# A minibinder against a Flavobacterium DUF2750 domain-containing protein

The starting design is a 66-residue minibinder that rests its second and third helices against a DUF2750 domain-containing protein from Flavobacterium.

Target sequence: MKDDIQIIQRHQEFIKTICQTEKIYTLAKEEYYSLSYTNNYQDEEGNPIQLLCVWSQKKYAQTCQDDEWASYQIEEIDLVDFIENWCIGLDSDAMMAGVEFDQNLYGYEADPLELILEIIEYLKIIKKELKLSHYKNLNDLSQKIKEVLD

Starting design: DLLQELLEMTPGQLNKWYVRFKQKAIDEYGSKLSHEERRALYAAIEEIQETLFAMNAEYQAAMAAQ

In silico complex, binder last:
């Protein structure tokens, strides 16, 4: 099995990179996105959970443009949009995020709300603020998410 | 011979094949099945993973010993 330490390290680097660049990448074809299924999580009925695959860099997304995703194109997502709309939408649809999946499709499977909290925590560490559209500020968003996860 | 190809894969190649196999199986059949049938499908997919990865590991170990 792939070493979980490397998967976790890639996840940590994903957080750092997207907070610095404010860009996230996915693969898309028209209205379809690079979706997969969890290996490590199941819903209440025992079914695997759908993942949206995302990457911190175009070159990482490119390593997965094969098979069913061969005709997919790289789509760029702004960090503000990612945390306010994409991650919130994933949670609403009972989906997860697949983070930094490599060419062998090993990767970190993230709860979208926990992912927002990790991002906000790192933004605080590097003292970076974002102008949000749907929330007052990062602290407001963080607090509301913590209330949902409670 | 698909089985022989799967046995000869590296663990990473096998993981990629399995993830794609699972994706196709769920996408093609999952929405068409009743709750009980979906549970059976997912259980079968999980059993295939367990069995296939074990067989691959034994095959790879045997080949490395030569």
């Amino acid at each position: 099995m792939k070493d979980d330490i490397q998967i976790i390290q890639r996840h940590q680097e994903f957080i750092k990179t997207i907070c610095q660049t404010e860009k996230i990448y996915t693969l898309a074809k028209e209205e379809y996105y690079s979706l997969s299924y969890t290996n490590n999580y199941q819903d209440e009925e025992g079914n695997p959970i759908q993942l949206l695959c995302v990457w911190s860099q175009k070159k990482y997304a490119q390593t997965c443009q094969d098979d069913e995703w061969a005709s997919y194109q790289i789509e760029e997502i702004d960090l503000v949009d990612f945390i306010e709309n994409w991650c919130i939408g994933l949670d609403s649809d009972a989906m997860m995020a697949g983070v930094e999946f490599d060419q062998n499709l090993y990767g970190y499977e993230a709860d979208p709300l926990e992912l927002i909290l990790e991002i906000i925590e790192y933004l605080k560490i590097i003292k970076k603020e974002l102008k949000l559209s749907h929330y007052k500020n990062l602290n407001d968003l963080s607090q509301k998410i913590k209330e949902v996860l409670d | 011979d698909l089985l022989q190809e799967l046995l000869e894969m590296t663990p990473g190649q096998l993981n990629k094949w399995y993830v794609r196999f699972k994706q196709k199986a769920i996408d093609e059949y999952g929405s068409k099945l009743s709750h009980e049938e979906r549970r059976a499908l997912y259980a079968a997919i999980e059993e295939i993973q367990e069995t296939l990865f074990a067989m691959n590991a034994e095959y790879q170990a045997a080949m490395a010993a030569q």

Helix 2 supplies most of the interface. Its N15, K16 and V19 meet the target's N104–Y106 loop, while K16, R20 and K24 pair with the target's acidic D66–E68 loop. Binder K22, I26 and D27 lie around the end of the target's L35–Y37 strand. Helix 3 sets H35, R38, R39 and Y42 against the target's E45–P48 loop.

All structures and binding changes described here are computational predictions, not observations.

## The middle of helix 2 and its neighbors

Combining R to K at position 20 with Y to R at position 42 is strongly disfavored by the calculation. In the starting design, binder R20 forms salt bridges with target D66, D67 and E68, and binder Y42 rests on target N47 and P48. The variant has no reliable placement on the target, so contacts cannot show which edit is responsible.

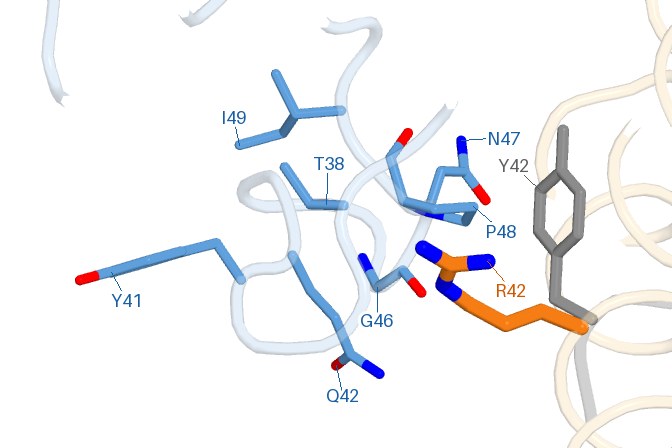
Y to R at position 42, overlaid on the earlier pose near target N47 and P48, with the old side chain gray, the new one orange and target residues blue. The close-ups each come from a single predicted structure, whose polar contacts are dashed; the description keeps to bonds found in a majority of the models.

The calculation also strongly disfavors Q to R at position 13 with V to L at position 19. Binder Q13 only grazes target N104, whereas binder V19 sits against target L105. Leucine might crowd that spot, but the variant's pose is uncertain and neither edit is tested alone.

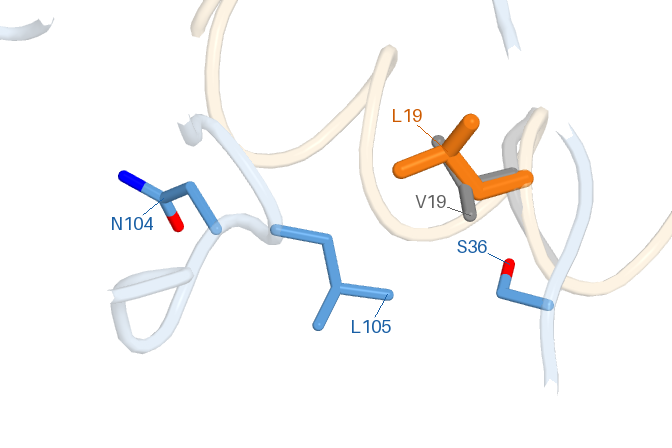
V to L at position 19, overlaid on the earlier pose near target S36, N104 and L105.

A variant with R to Q at position 20 and Q to H at position 23 is heavily disfavored. It removes a positive charge facing the acidic loop and adds a ring beside the target strand. No dependable pose emerges to show what either new side chain does.

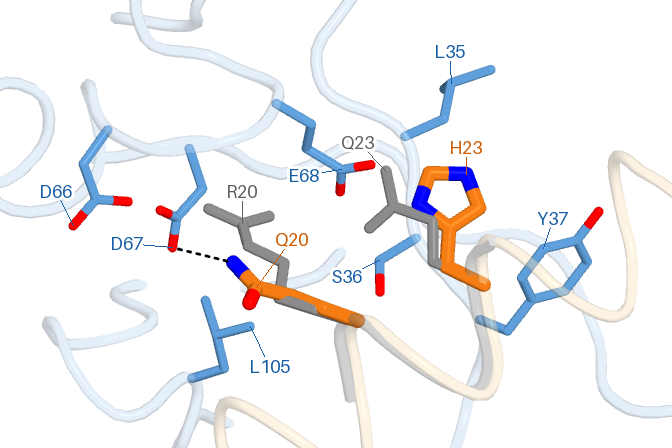
R to Q at position 20 and Q to H at position 23, with target L35–Y37 and D66–E68.

R to W at position 20, together with D to F at position 27, is disfavored by a wide margin. Bulky aromatics replace the salt-bridging arginine and an aspartate that hydrogen-bonds to target Y37. The complex again cannot be modelled with confidence, which leaves the cause open. The starting design remains the running best.

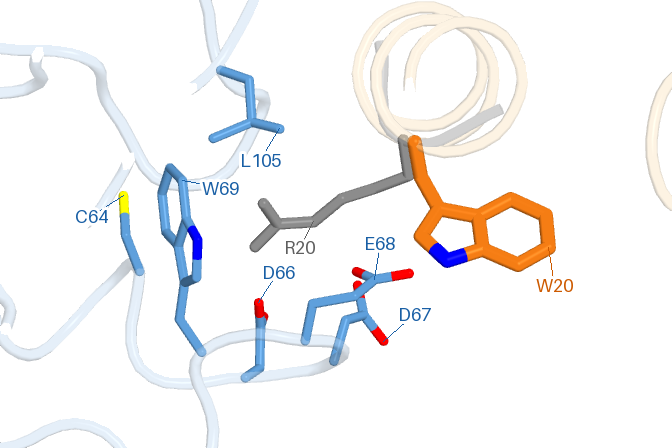
R to W at position 20, overlaid on the earlier pose near target D66–W69 and L105.

Q to N at position 23 is favored and becomes the running best. Glutamine only brushes the target here, while asparagine hydrogen-bonds to target S36 and fits against S36 and Y37. Shortening the side chain by one carbon appears to bring the amide to a suitable distance from the serine. The gain comes even though binder K24 loses its salt bridge to target E68.

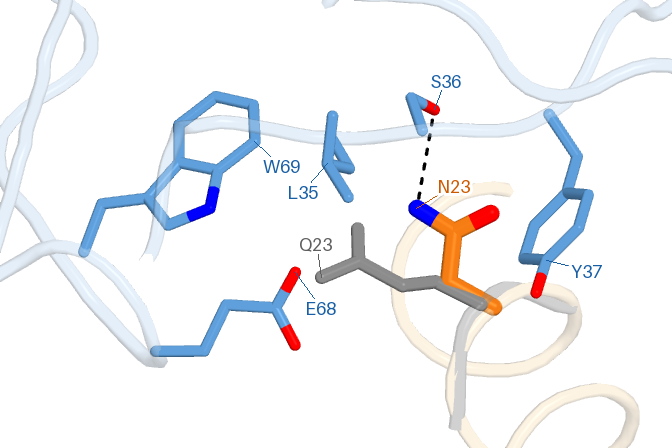
Q to N at position 23, with target L35, S36 and Y37.

N to Y at position 15 is disfavored. The asparagine hydrogen-bonds to the backbone of target N104. Tyrosine bonds to target N39 instead and spreads over N39, L105 and Y106. Binder K16 gains contact with target Q103, but binder R20 loses its hold on target W69 and the D66 backbone. The wider contact seems a poor trade for a compact, well-placed amide.

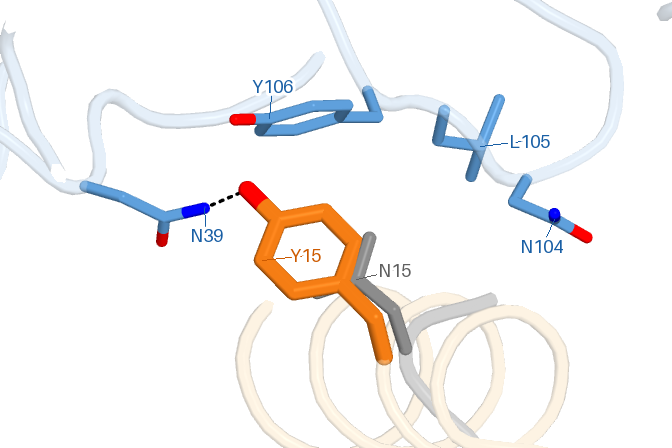
N to Y at position 15, with target N39 and N104–Y106.

The calculation strongly disfavors N to R at position 15 paired with K to R at position 22. Binder R15 still touches target Y106 but lacks the N104 backbone bond. Binder R22 keeps lysine's bond to the target T38 backbone and adds bonds to Y37 and N39, while binder R20 and N23 lose contacts. The missing N104 bond echoes the tyrosine variant, though this pair cannot separate the edits.

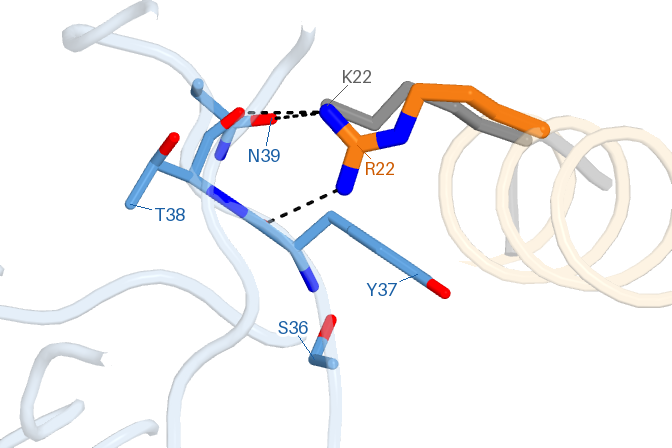
K to R at position 22, with target S36–N39.

## Helix 3 and the ends of helix 2

P to E at position 11 with R to M at position 39 is favored, and both edits join N23 in the running best. Where proline hardly reaches target Y106, glutamate hydrogen-bonds to it. Binder R39 has no stable contact by this stage, and methionine settles against target G46. Binder R38 and Y42 also gain hydrogen bonds to target N47. Either edit, or both, could account for the improvement.

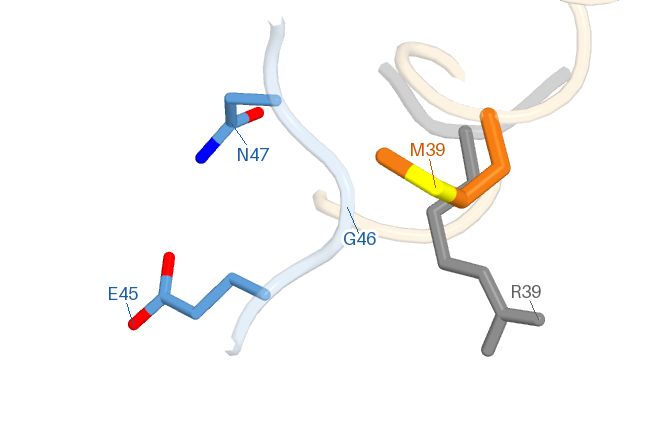
R to M at position 39, with target E45, G46 and N47.

I to H at position 26 is disfavored. Isoleucine lies against target Y37, and histidine touches both Y37 and P48, so the contacts alone do not explain the result. A polar ring may suit this partly nonpolar surface less well than a branched hydrocarbon.

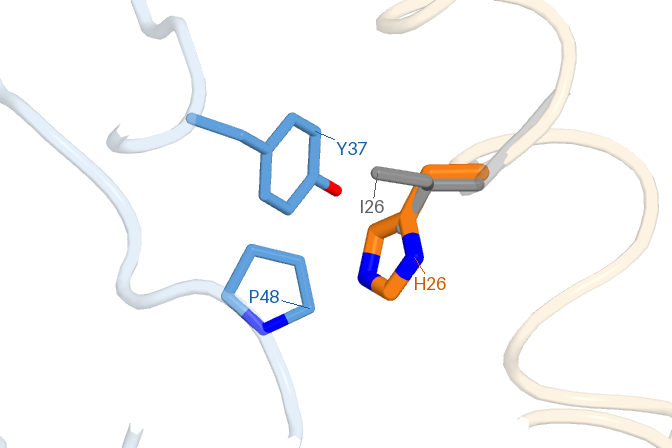
I to H at position 26, with target Y37 and P48.

The calculation disfavors R to E at position 38. Arginine forms a salt bridge with target E45 and a hydrogen bond with N47, whereas glutamate finds no lasting partner and is plausibly repelled by E45. Binder E11, D27 and M39 lose contacts too, and a new bond from binder Q49 to target N39 apparently does not compensate.

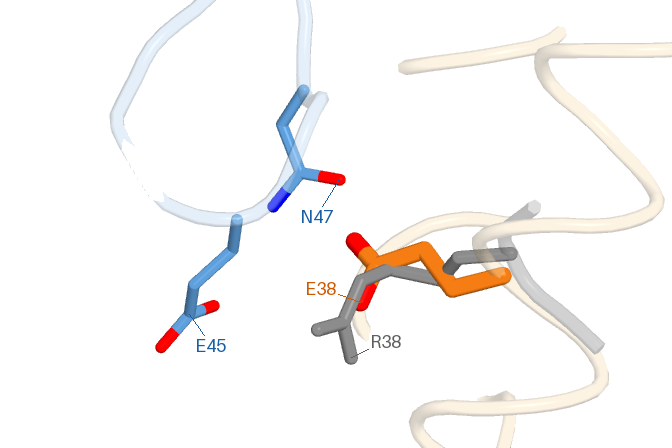
R to E at position 38, with target E45 and N47.

Q to Y at position 49 is essentially neutral and is not carried forward. Glutamine only skims target N39, and tyrosine makes no persistent contact. Although binder K22 picks up a hydrogen bond to target N39, position 49 itself seems to lie beyond the useful interface.

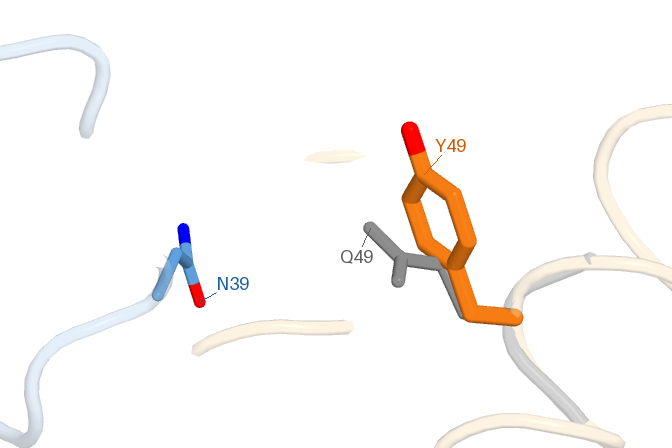
Q to Y at position 49, with target N39.

## The acidic loop, the strand and the E45–P48 loop

R to I at position 20 is neither favored nor disfavored, and the running best keeps arginine. Arginine's network spans target C64, D66–W69 and L105, whereas isoleucine merely touches D67. New interactions may compensate: binder K16 pairs with target D67, and binder N23 bonds to the target Y37 backbone. R20 is therefore replaceable in this background, and its loss cannot be assumed to explain the earlier paired edits.

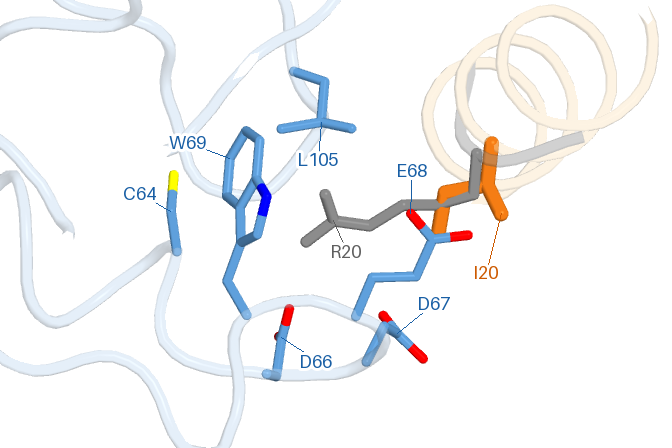
R to I at position 20, with target C64, D66–W69 and L105.

Y to M at position 42 is disfavored. Tyrosine hydrogen-bonds to target N47 and covers N47 and P48, but methionine retains only the P48 contact. Binder R38 also loses its bond to target N47. This loop seems to prefer a side chain that offers both a flat face for the proline and a polar group for the asparagine.

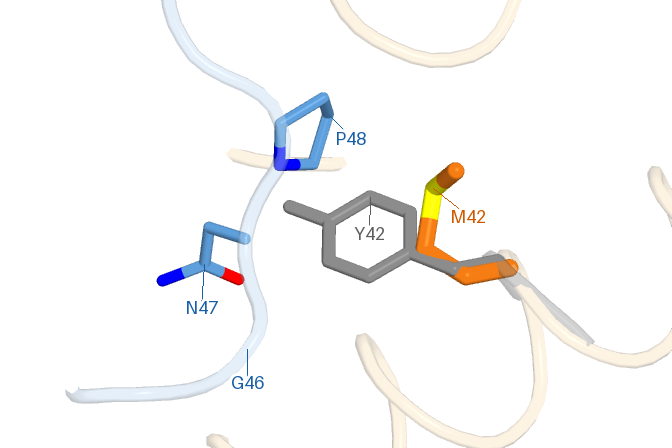
Y to M at position 42, with target G46, N47 and P48.

On its own, K to R at position 22 is favored and enters the running best. Lysine bonds to the target T38 backbone. Arginine instead bonds to target S36 and the Y37 backbone while lying against Y37, probably because its broad guanidinium group can reach several acceptors along the strand. This points to R15 as the likely liability in the earlier pair, although the background has since changed.

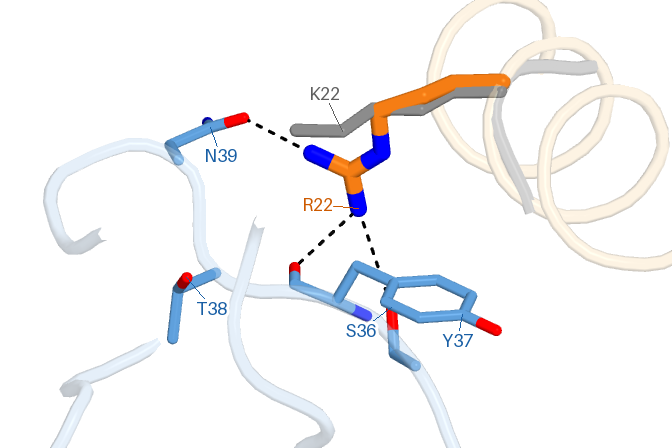
K to R at position 22, with target S36, Y37 and T38.

The calculation is indifferent to K to R at position 24, so lysine stays. Lysine has no regular partner in the running best, while arginine forms a salt bridge with target E68 and binder R20 stops packing against that residue. A charge pair at the rim may add little because water competes for both partners.

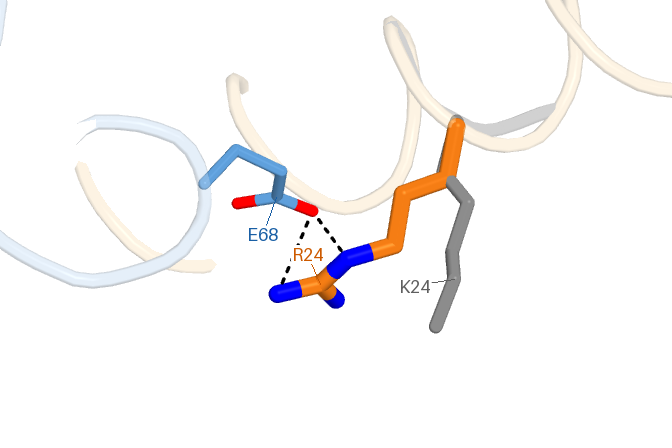
K to R at position 24, with target E68.

## The N104–Y106 loop and contacts across both helices

G to E at position 12 with Y to L at position 42 is strongly disfavored. Glycine scarcely meets target N104 and Y106, and glutamate presses against both. Leucine, like methionine, keeps target P48 but gives up N47. Binder K16 gains a hydrogen bond, while binder E11, R20 and R22 lose bonds. The penalty cannot be divided between the edits from this variant.

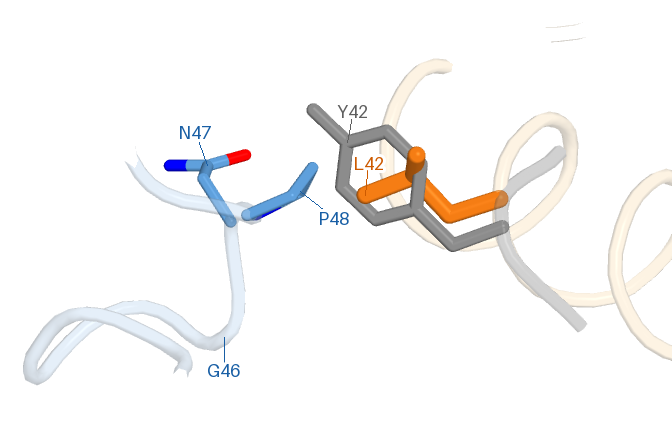
Y to L at position 42, with target G46, N47 and P48.

The single edit G to Q at position 12 is also heavily disfavored. Glutamine adds contact with target N104 and Y106, but the bonds from binder E11 to target Y106 and from binder R20 to the target C64 backbone disappear. Since glutamine is uncharged, size is the likely problem: glycine may be what lets the helix lie close to this loop.

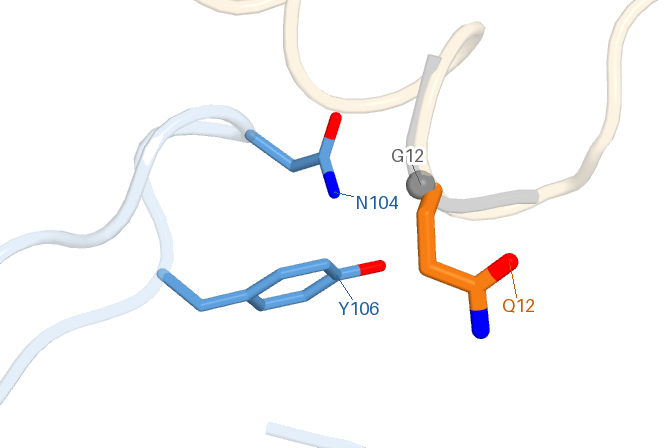
G to Q at position 12, with target N104 and Y106.

The calculation strongly disfavors N to E at position 15 combined with K to G at position 16. The original residues bond to the target N104 backbone and cover N104–Y106, and the lysine pairs with target D66. Their replacements only graze N104. Binder G12, R20 and R22 find new hydrogen bonds, while E11 and R20 lose existing ones. Lost packing and a more negative charge near an acidic surface may both contribute.

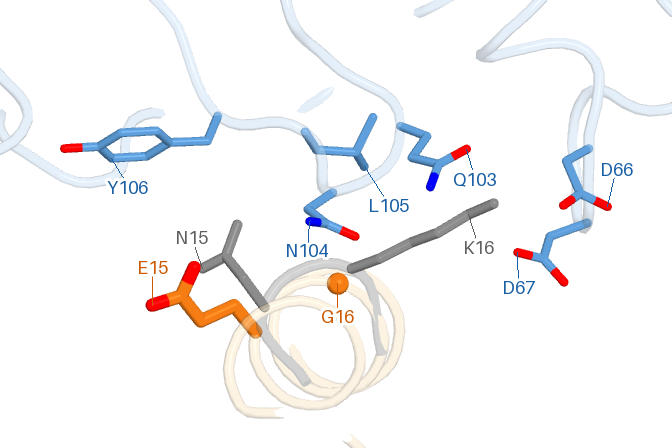
N to E at position 15 and K to G at position 16, with target D66, D67 and Q103–Y106.

N to L at position 23 with Y to Q at position 42 is disfavored by a large margin. Leucine cannot make asparagine's hydrogen bond to target S36, and glutamine lacks the ring that covers target P48. These are only possible reasons, because the variant has no trustworthy pose and the edits come together.

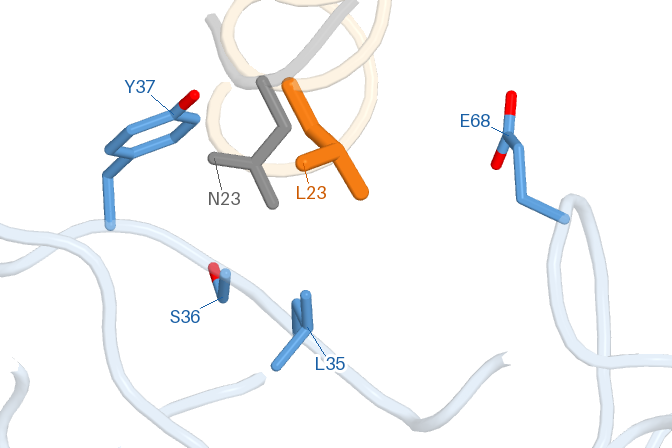
N to L at position 23, with target L35, S36, Y37 and E68.

## The whole interface

The overall best design carries P to E at position 11, K to R at position 22, Q to N at position 23 and R to M at position 39. The calculation strongly favors it over the start, and its interface is predicted with confidence.

Final design: DLLQELLEMTEGQLNKWYVRFRNKAIDEYGSKLSHEERMALYAAIEEIQETLFAMNAEYQAAMAAQ

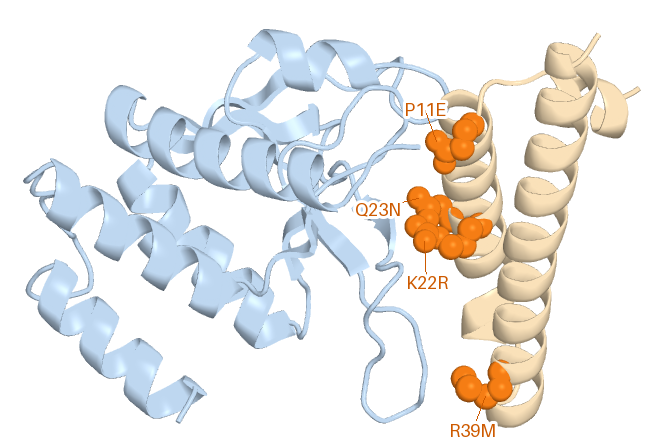
The final complex, with the target pale blue, the binder pale orange and side chains that differ from the start as orange spheres.

Along the target's S36–Y37 strand, the predictions favor hydrogen-bonding side chains of suitable reach: a short amide at binder position 23 and arginine at 22, with isoleucine preferred to histidine at 26. Against the target's N104–Y106 loop, they favor a close fit, with glycine at binder position 12 and asparagine at 15. At the target's E45–P48 loop, they favor a positive arginine at binder position 38 and tyrosine's ring and hydroxyl at 42.

Binder E11 and M39 are supported only as a pair. Binder K16, V19 and D27 also carry contacts, but none is edited alone. Facing the acidic loop, binder position 20 accepts isoleucine as well as arginine, and an added salt bridge from position 24 brings no predicted gain.

The predictions argue against bulk at binder positions 12 and 15, a negative charge at 38 and aliphatic replacements at 42. They favor a snug fit with well-placed hydrogen bonds over simply touching more of the target.